Engineer: The target is a DUF5062 domain-containing protein from Vibrionales.

Target sequence: MSKTAKLRNEDKLVKKALEIGGKMAKMQGFDLPDSPQPLRVKAIYLFLVDAKQIAPLPESKLDGANIKHRLALWIHKALPDNDPLK

Starting nanobody sequence: QVQLVETGGGLVQPGGSLRLSCTASGFTVYDNNMSWVRQAPGKGLEWLSGIMPRHDLFFYADSVKGRFTISRDNAKNTLYLQMNSLQPDDTAVYFCAKGKGGEGGEYKYYWGQGTQVTVSS

The two are predicted to dock like this:
Amino acid sequence: MSKTAKLRNEDKLVKKALEIGGKMAKMQGFDLPDSPQPLRVKAIYLFLVDAKQIAPLPESKLDGANIKHRLALWIHKALPDNDPLK
Amino acid sequence: QVQLVETGGGLVQPGGSLRLSCTASGFTVYDNNMSWVRQAPGKGLEWLSGIMPRHDLFFYADSVKGRFTISRDNAKNTLYLQMNSLQPDDTAVYFCAKGKGGEGGEYKYYWGQGTQVTVSS
């Protein structure tokens, strides 16, 4: 088994991705319910895939850790170069 | 034109079950954020359950988790709420809601006319 290497600040990047992704979803009419983080992570991932913001993970890698890493990469790229999380 | 028609309400004894239906027109249920909400007498709106557009991912308020089940039938363009173990405090008008998005944090919804559910001994 191999694991994708985590980003520096990955856990904080995931929280930021949920915040920004949630705001984007609300603007498109999907008000993400207050729910446990694994469900929120999956919901935001699916929304961003549908919105063509990220590529889908292959089925063999579709798990909580890989989803979080994909979201962290997405928001890391989207944040300004001078953001403290970079 | 967006329309939502809720049916299936009625009078039921405590512990009983009901299945609500919401038939949509003017849009596809599959592609939209759909929710069930209720309004008890003299109270505000309470969000109960929602379903992720285009995916089988379901959300529930803690007050109904384990008792209520949201589903949809894409061929009939219909949203369902199966309600089990009903109690008197579930008495309310139940509404089907479609999200329509907004800018600047404003959230707007389309609503049906609602269907009355009364749980009484």

Analyst: Every structure and outcome here is a computed prediction, and none comes from a measurement.

Engineer: With each chain numbered sequentially, what does Y107V in the binder's CDR3 do?

Analyst: Predicted binding is greatly improved. The tyrosine rests against target K26, while the valine keeps that contact and also meets G29 and D31 in the adjoining target loop. A compact, branched side chain may settle against this loop more easily than a large ring, though the contacts alone do not establish the cause. Y107V is carried forward in the running best.

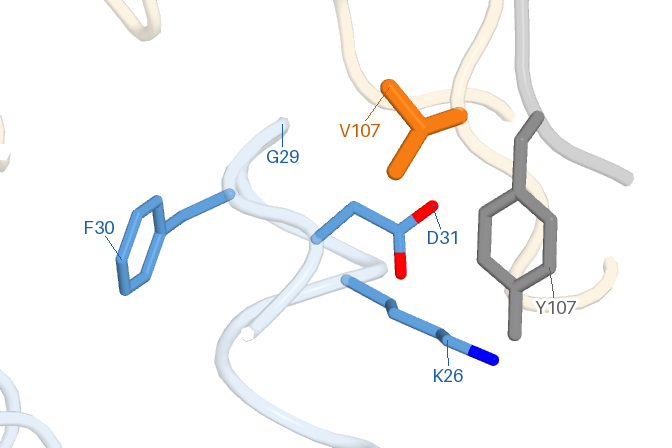
Y107V is shown with target K26, G29, F30 and D31, with the old side chain in gray, the new one in orange and target residues in blue. The close-ups each come from a single predicted structure, whose polar contacts are dashed; the text follows the consensus of the predictions, so the two can differ.

Engineer: What about H55E, in CDR2?

Analyst: It is expected to hurt badly. The histidine lies against L46 and D50 on a target helix and forms a hydrogen bond to D50. With glutamate, the binder cannot be placed reliably. A likely reason is that the change removes a partner for D50 and brings a negative charge close to that acidic side chain.

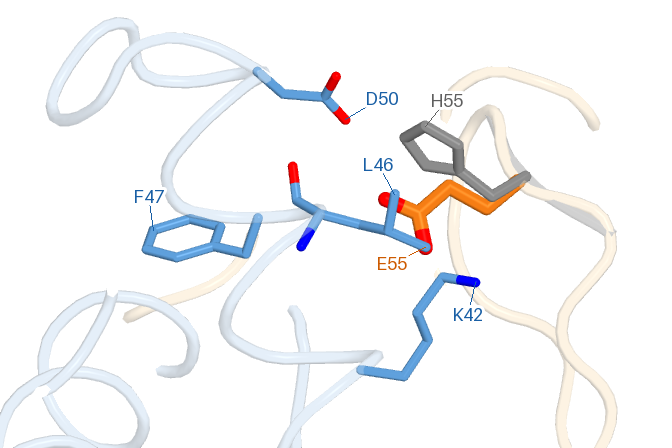
H55E is laid onto the earlier design's pose beside target K42, L46, F47 and D50.

Engineer: How does F58I, in the same loop, fare?

Analyst: This design is a far poorer predicted binder. Binder F58 only grazes target L39, yet the isoleucine version has no dependable binding arrangement. So faint a contact does not explain the loss. The ring might instead support the shape of CDR2.

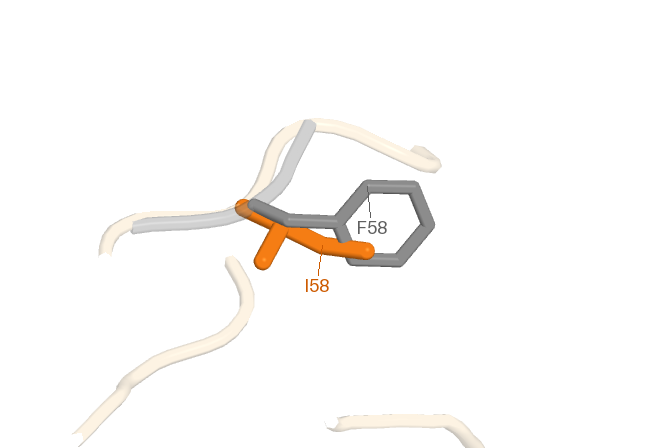
F58I is laid onto the earlier design's pose, with no target residue close enough to be drawn.

Engineer: What happens with G101R in CDR3?

Analyst: The predicted effect is strongly negative. The glycine skims target K26, M27, Q28 and G29, where a helix gives way to a loop, and with arginine the binder's position becomes uncertain. There may be too little room for a long side chain, and its positive charge could be unwelcome near target K26.

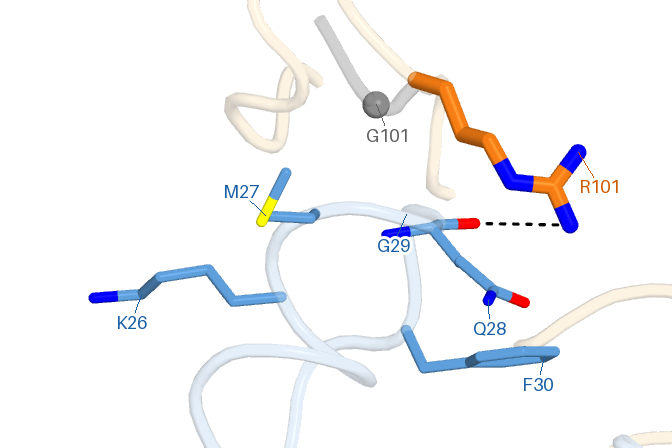
G101R is shown with target K26, M27, Q28, G29 and F30.

Engineer: And L57F in CDR2?

Analyst: It is predicted to destabilize the complex severely. The leucine nestles against L39, K42 and A43 on the target helix, whereas phenylalanine yields no trustworthy model of the interface. Both are hydrophobic, so the trouble is probably shape: a broad, rigid ring may not fit where the branched leucine does.

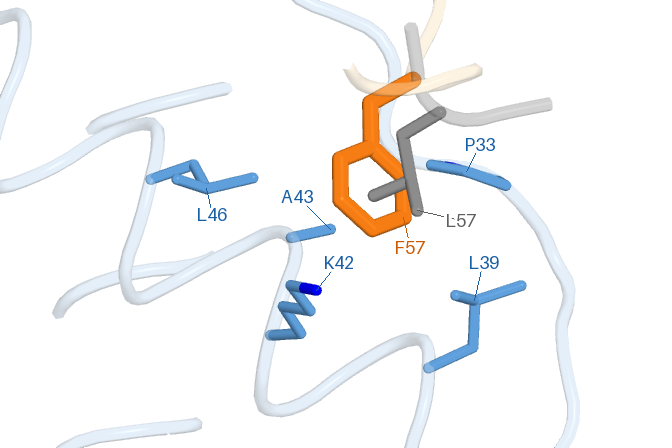
L57F is shown with target P33, L39, K42, A43 and L46.

Engineer: What does F59L do, two residues along?

Analyst: Predicted binding is sharply reduced. Binder F59 spans a hydrophobic patch formed by target F30, L32 and P33 in the loop and L39 and A43 in the helix. The leucine design finds no convincing placement. Leucine keeps the nonpolar character but presumably lacks the reach and flat face to cover that patch.

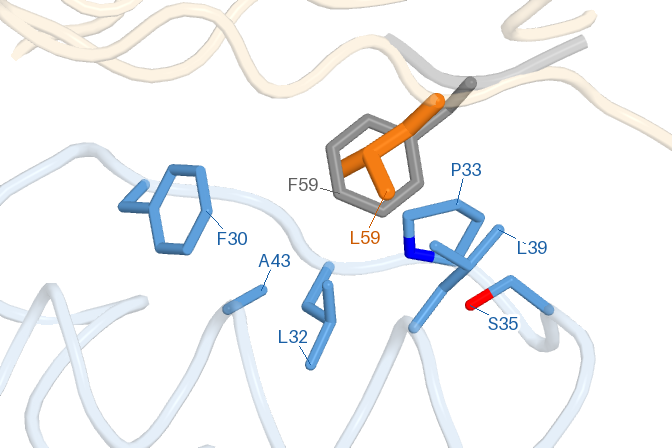
F59L is shown with target F30, L32, P33, S35, L39 and A43.

Engineer: How does H55G compare with the running best?

Analyst: It is a much poorer predicted binder, with no well-defined bound arrangement. Glycine has no side chain to replace the histidine's contact with target L46 or its hydrogen bond to D50. Since an uncharged replacement also does badly, repulsion is unlikely to be the whole story for glutamate. The histidine's own interactions seem to matter.

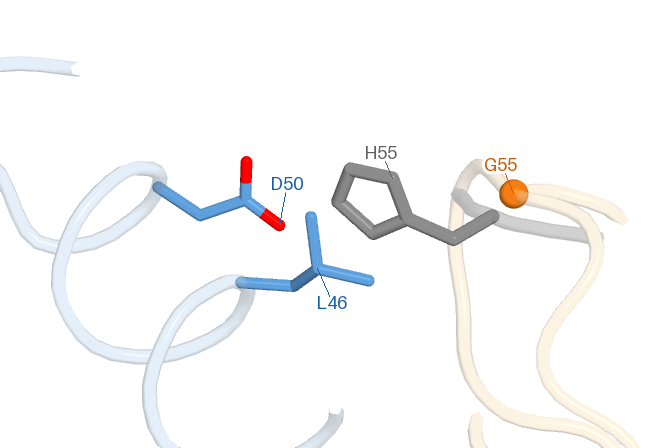
H55G is laid onto the earlier design's pose beside target L46 and D50.

Engineer: What is the effect of G102R in CDR3?

Analyst: This change is expected to hurt a great deal. The glycine makes only glancing contact with target M27, and the arginine design cannot be positioned with confidence. That contact says little about the cause. Glycine permits backbone turns that other residues resist, and CDR3 may need one here.

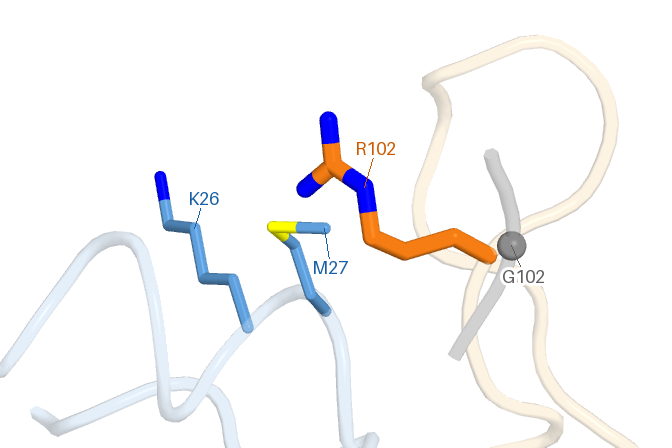
G102R is laid onto the earlier design's pose beside target K26 and M27.

Engineer: And K100Q, also in CDR3?

Analyst: The predicted effect is positive. Lysine and glutamine both just brush target G29, so the contacts do not account for the gain. Removing a positive charge from a binder loop that lies near target K26 is one possible benefit. K100Q joins Y107V in the running best.

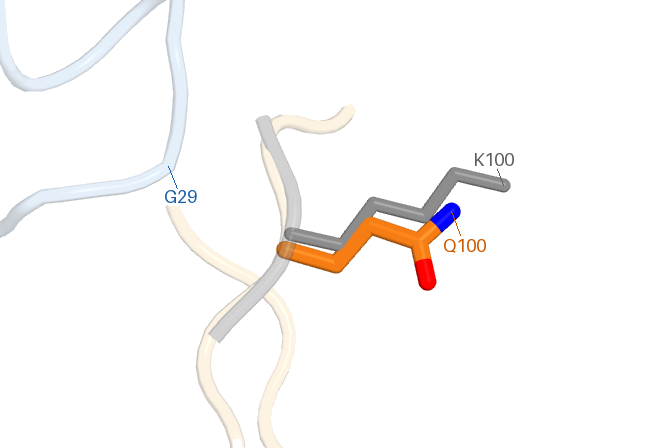
K100Q is shown with target G29.

Engineer: What about G99T, next door?

Analyst: Predicted binding is greatly reduced. The glycine is only lightly in contact with target G29, and threonine forms a hydrogen bond to that residue's backbone. However, binder V107 loses its contacts with target G29 and D31. The added side chain seems to shift how CDR3 meets the target loop, costing more than the new bond returns.

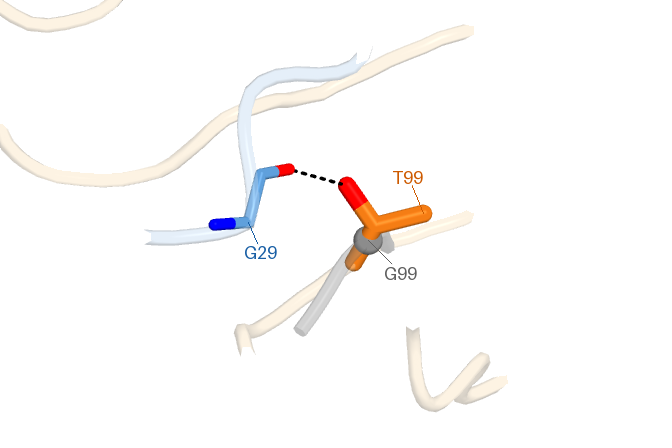
G99T is shown with target G29.

Engineer: How does F59Y in CDR2 turn out?

Analyst: It is predicted to destabilize the complex substantially. In the running best, binder F59 contacts target F30, L32, P33 and L39. Tyrosine holds on to the others but loses F30. Its only addition is a hydroxyl, which may be hard to accommodate in this nonpolar patch and may nudge the ring out of place.

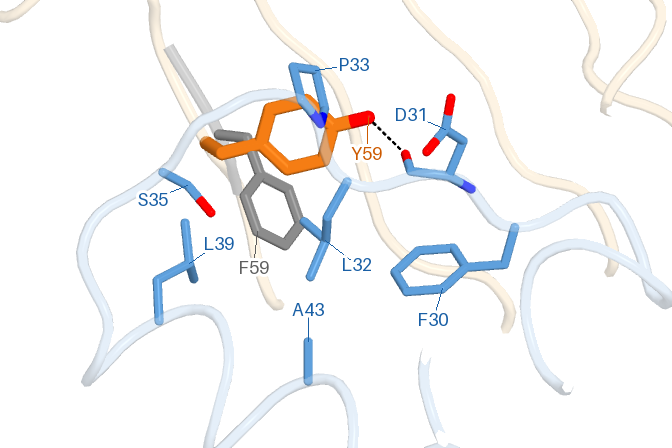
F59Y is shown with target F30, D31, L32, P33, S35, L39 and A43.

Engineer: What does N33D do in CDR1?

Analyst: Its predicted effect is large and negative. The asparagine leans on target F30 and forms a hydrogen bond to the backbone of G29, while aspartate leaves the binding mode unresolved. The two side chains are nearly the same size, which points to charge. A carboxylate is probably ill suited to a spot beside the target's hydrophobic F30 and acidic D31.

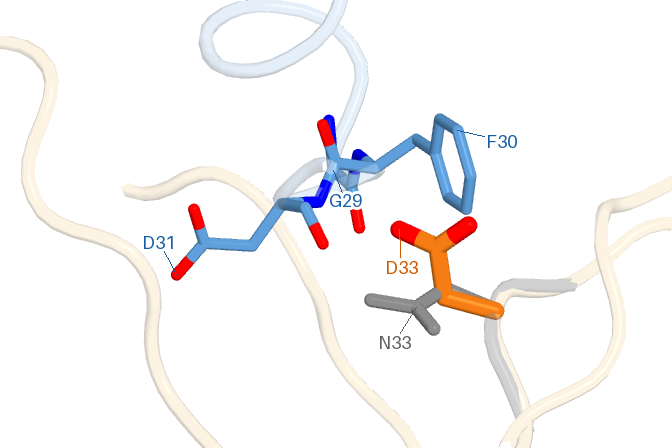
N33D is laid onto the earlier design's pose beside target G29, F30 and D31.

Engineer: And F59I in CDR2?

Analyst: That gives a far poorer predicted binder. The phenylalanine's contacts with target F30, L32, P33 and L39 give way to an interface too uncertain to describe. Taken with leucine and tyrosine, isoleucine suggests that this patch wants a side chain that is both aromatic and fully nonpolar.

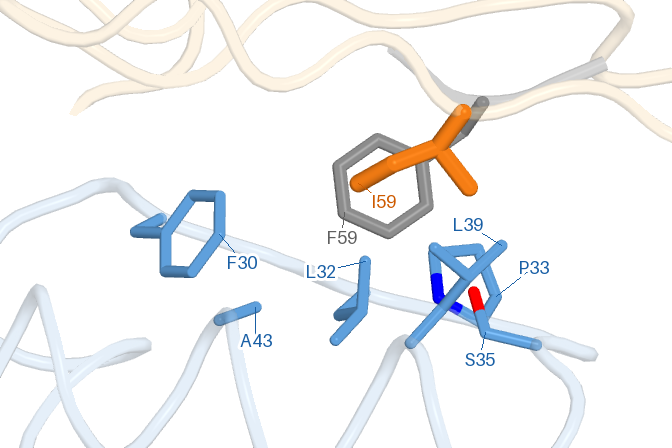
F59I is shown with target F30, L32, P33, S35, L39 and A43.

Engineer: What comes of G105R in CDR3?

Analyst: It is expected to hurt. The glycine lightly touches target K26 and M27, and arginine retains only a faint contact with K26. The long side chain gains no useful interaction, and placing its positive charge near a lysine or restricting the binder loop could explain the loss.

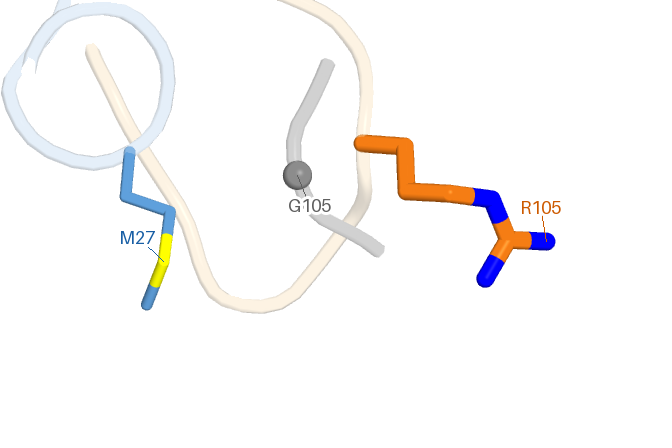
G105R is shown with target M27.

Engineer: How about G99F, in the same loop?

Analyst: Predicted binding is reduced by a wide margin. Where glycine sits at the edge of contact with target G29, phenylalanine leaves the binder without a reliable placement. Both a small polar side chain and a large nonpolar one do badly here, so the position may need glycine's small size or its backbone freedom.

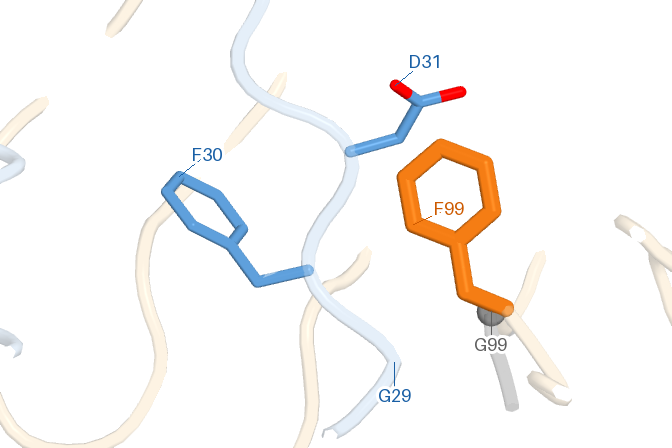
G99F is laid onto the earlier design's pose beside target G29, F30 and D31.

Engineer: What does F58I in CDR2 do now that K100Q is present?

Analyst: The predicted effect is again strongly negative. This time the interface can be described, and isoleucine grazes target L39 just as phenylalanine does. Binder L57 even gains a contact with target L46, and binder F59 with target S35. These additions do not explain the loss, though they fit the idea that F58 influences how its CDR2 neighbors sit.

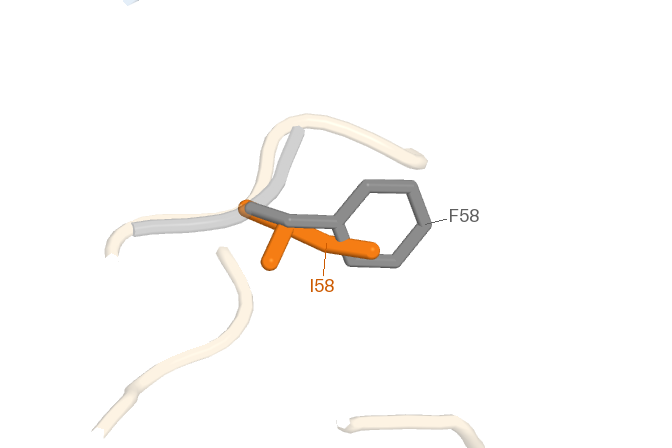
F58I is shown with no target residue close enough to be drawn.

Engineer: And V107Y, which puts tyrosine back in CDR3?

Analyst: This change is predicted to destabilize the complex. Here tyrosine matches the valine's contacts with target K26, G29 and D31 and adds a hydrogen bond to the backbone of G29. Binder F59 also gains a contact with target S35, but binder N33 loses its own hydrogen bond to G29. The larger ring may disturb the fit around the target loop. Valine is favored in both comparisons and stays.

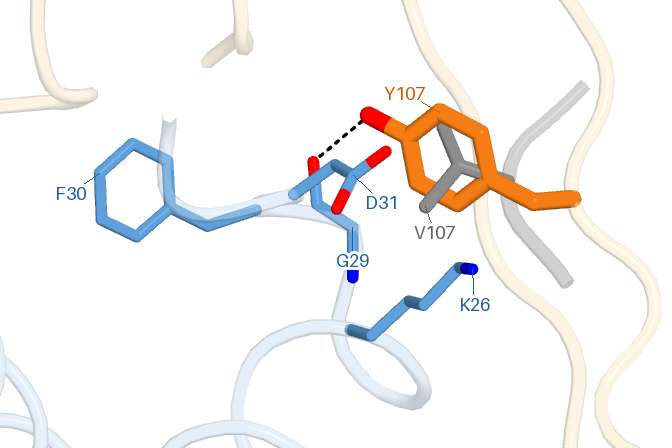
V107Y is shown with target K26, G29, F30 and D31.

Engineer: What happens with N33Y in CDR1?

Analyst: It is expected to help. Tyrosine gives up the asparagine's hydrogen bond to the backbone of target G29, keeps the contact with F30 and extends to D31 and P33. Binder Y109 also comes to rest against target D31. An uncharged ring covering more of the loop plausibly outweighs the lost bond, since aromatic rings often pair well with phenylalanine and proline. N33Y is kept.

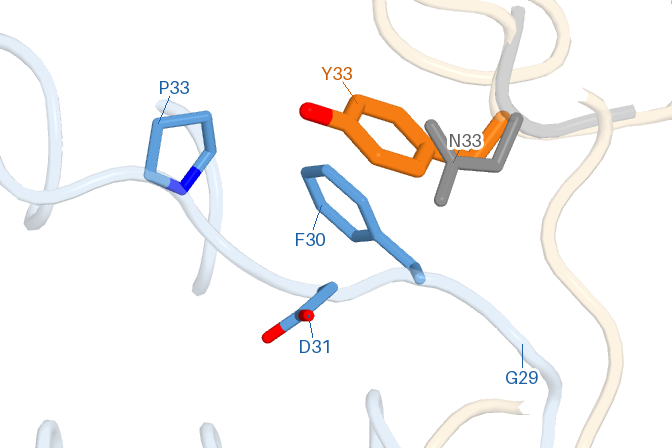
N33Y is shown with target G29, F30, D31 and P33.

Engineer: Which design is best overall?

Analyst: The one carrying N33Y/K100Q/Y107V. It is a far better predicted binder than the start, and its interface is modeled with confidence.

Final sequence: QVQLVETGGGLVQPGGSLRLSCTASGFTVYDNYMSWVRQAPGKGLEWLSGIMPRHDLFFYADSVKGRFTISRDNAKNTLYLQMNSLQPDDTAVYFCAKGQGGEGGEVKYYWGQGTQVTVSS

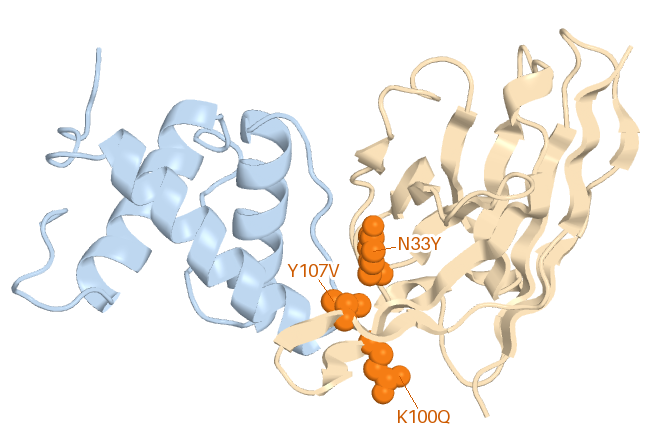
The whole final complex is shown with the target in pale blue, the binder in pale orange and the N33Y/K100Q/Y107V side chains as orange spheres.

Engineer: So what does this target want from a binder?

Analyst: The predictions favor a closely fitted hydrophobic center supplied by CDR2. Phenylalanine at binder position 59 bridges the target's loop and helix, leucine at 57 lies along the helix, and histidine at 55 contacts target L46 and bonds to D50. Binder M52 meets target F30, A43, L46 and F47, binder P53 and framework W47 touch target F30 and P33 respectively, and binder R54 forms a salt bridge with target D50. No design varies W47, M52, P53 or R54, so their tolerance for change is unknown.

Along the target loop from G29 to P33, the favored binder residues are tyrosine at 33 and a compact valine at 107, with Y109 hydrogen bonding to target D31. Neutral glutamine is preferred to lysine at binder position 100.

The predictions argue against acidic residues at binder positions 33 and 55, removing the side chain at 55, a larger ring at 57, and even conservative replacements of F59. They also favor keeping F58 and the CDR3 glycines at 99, 101, 102 and 105, although these make little direct contact with the target.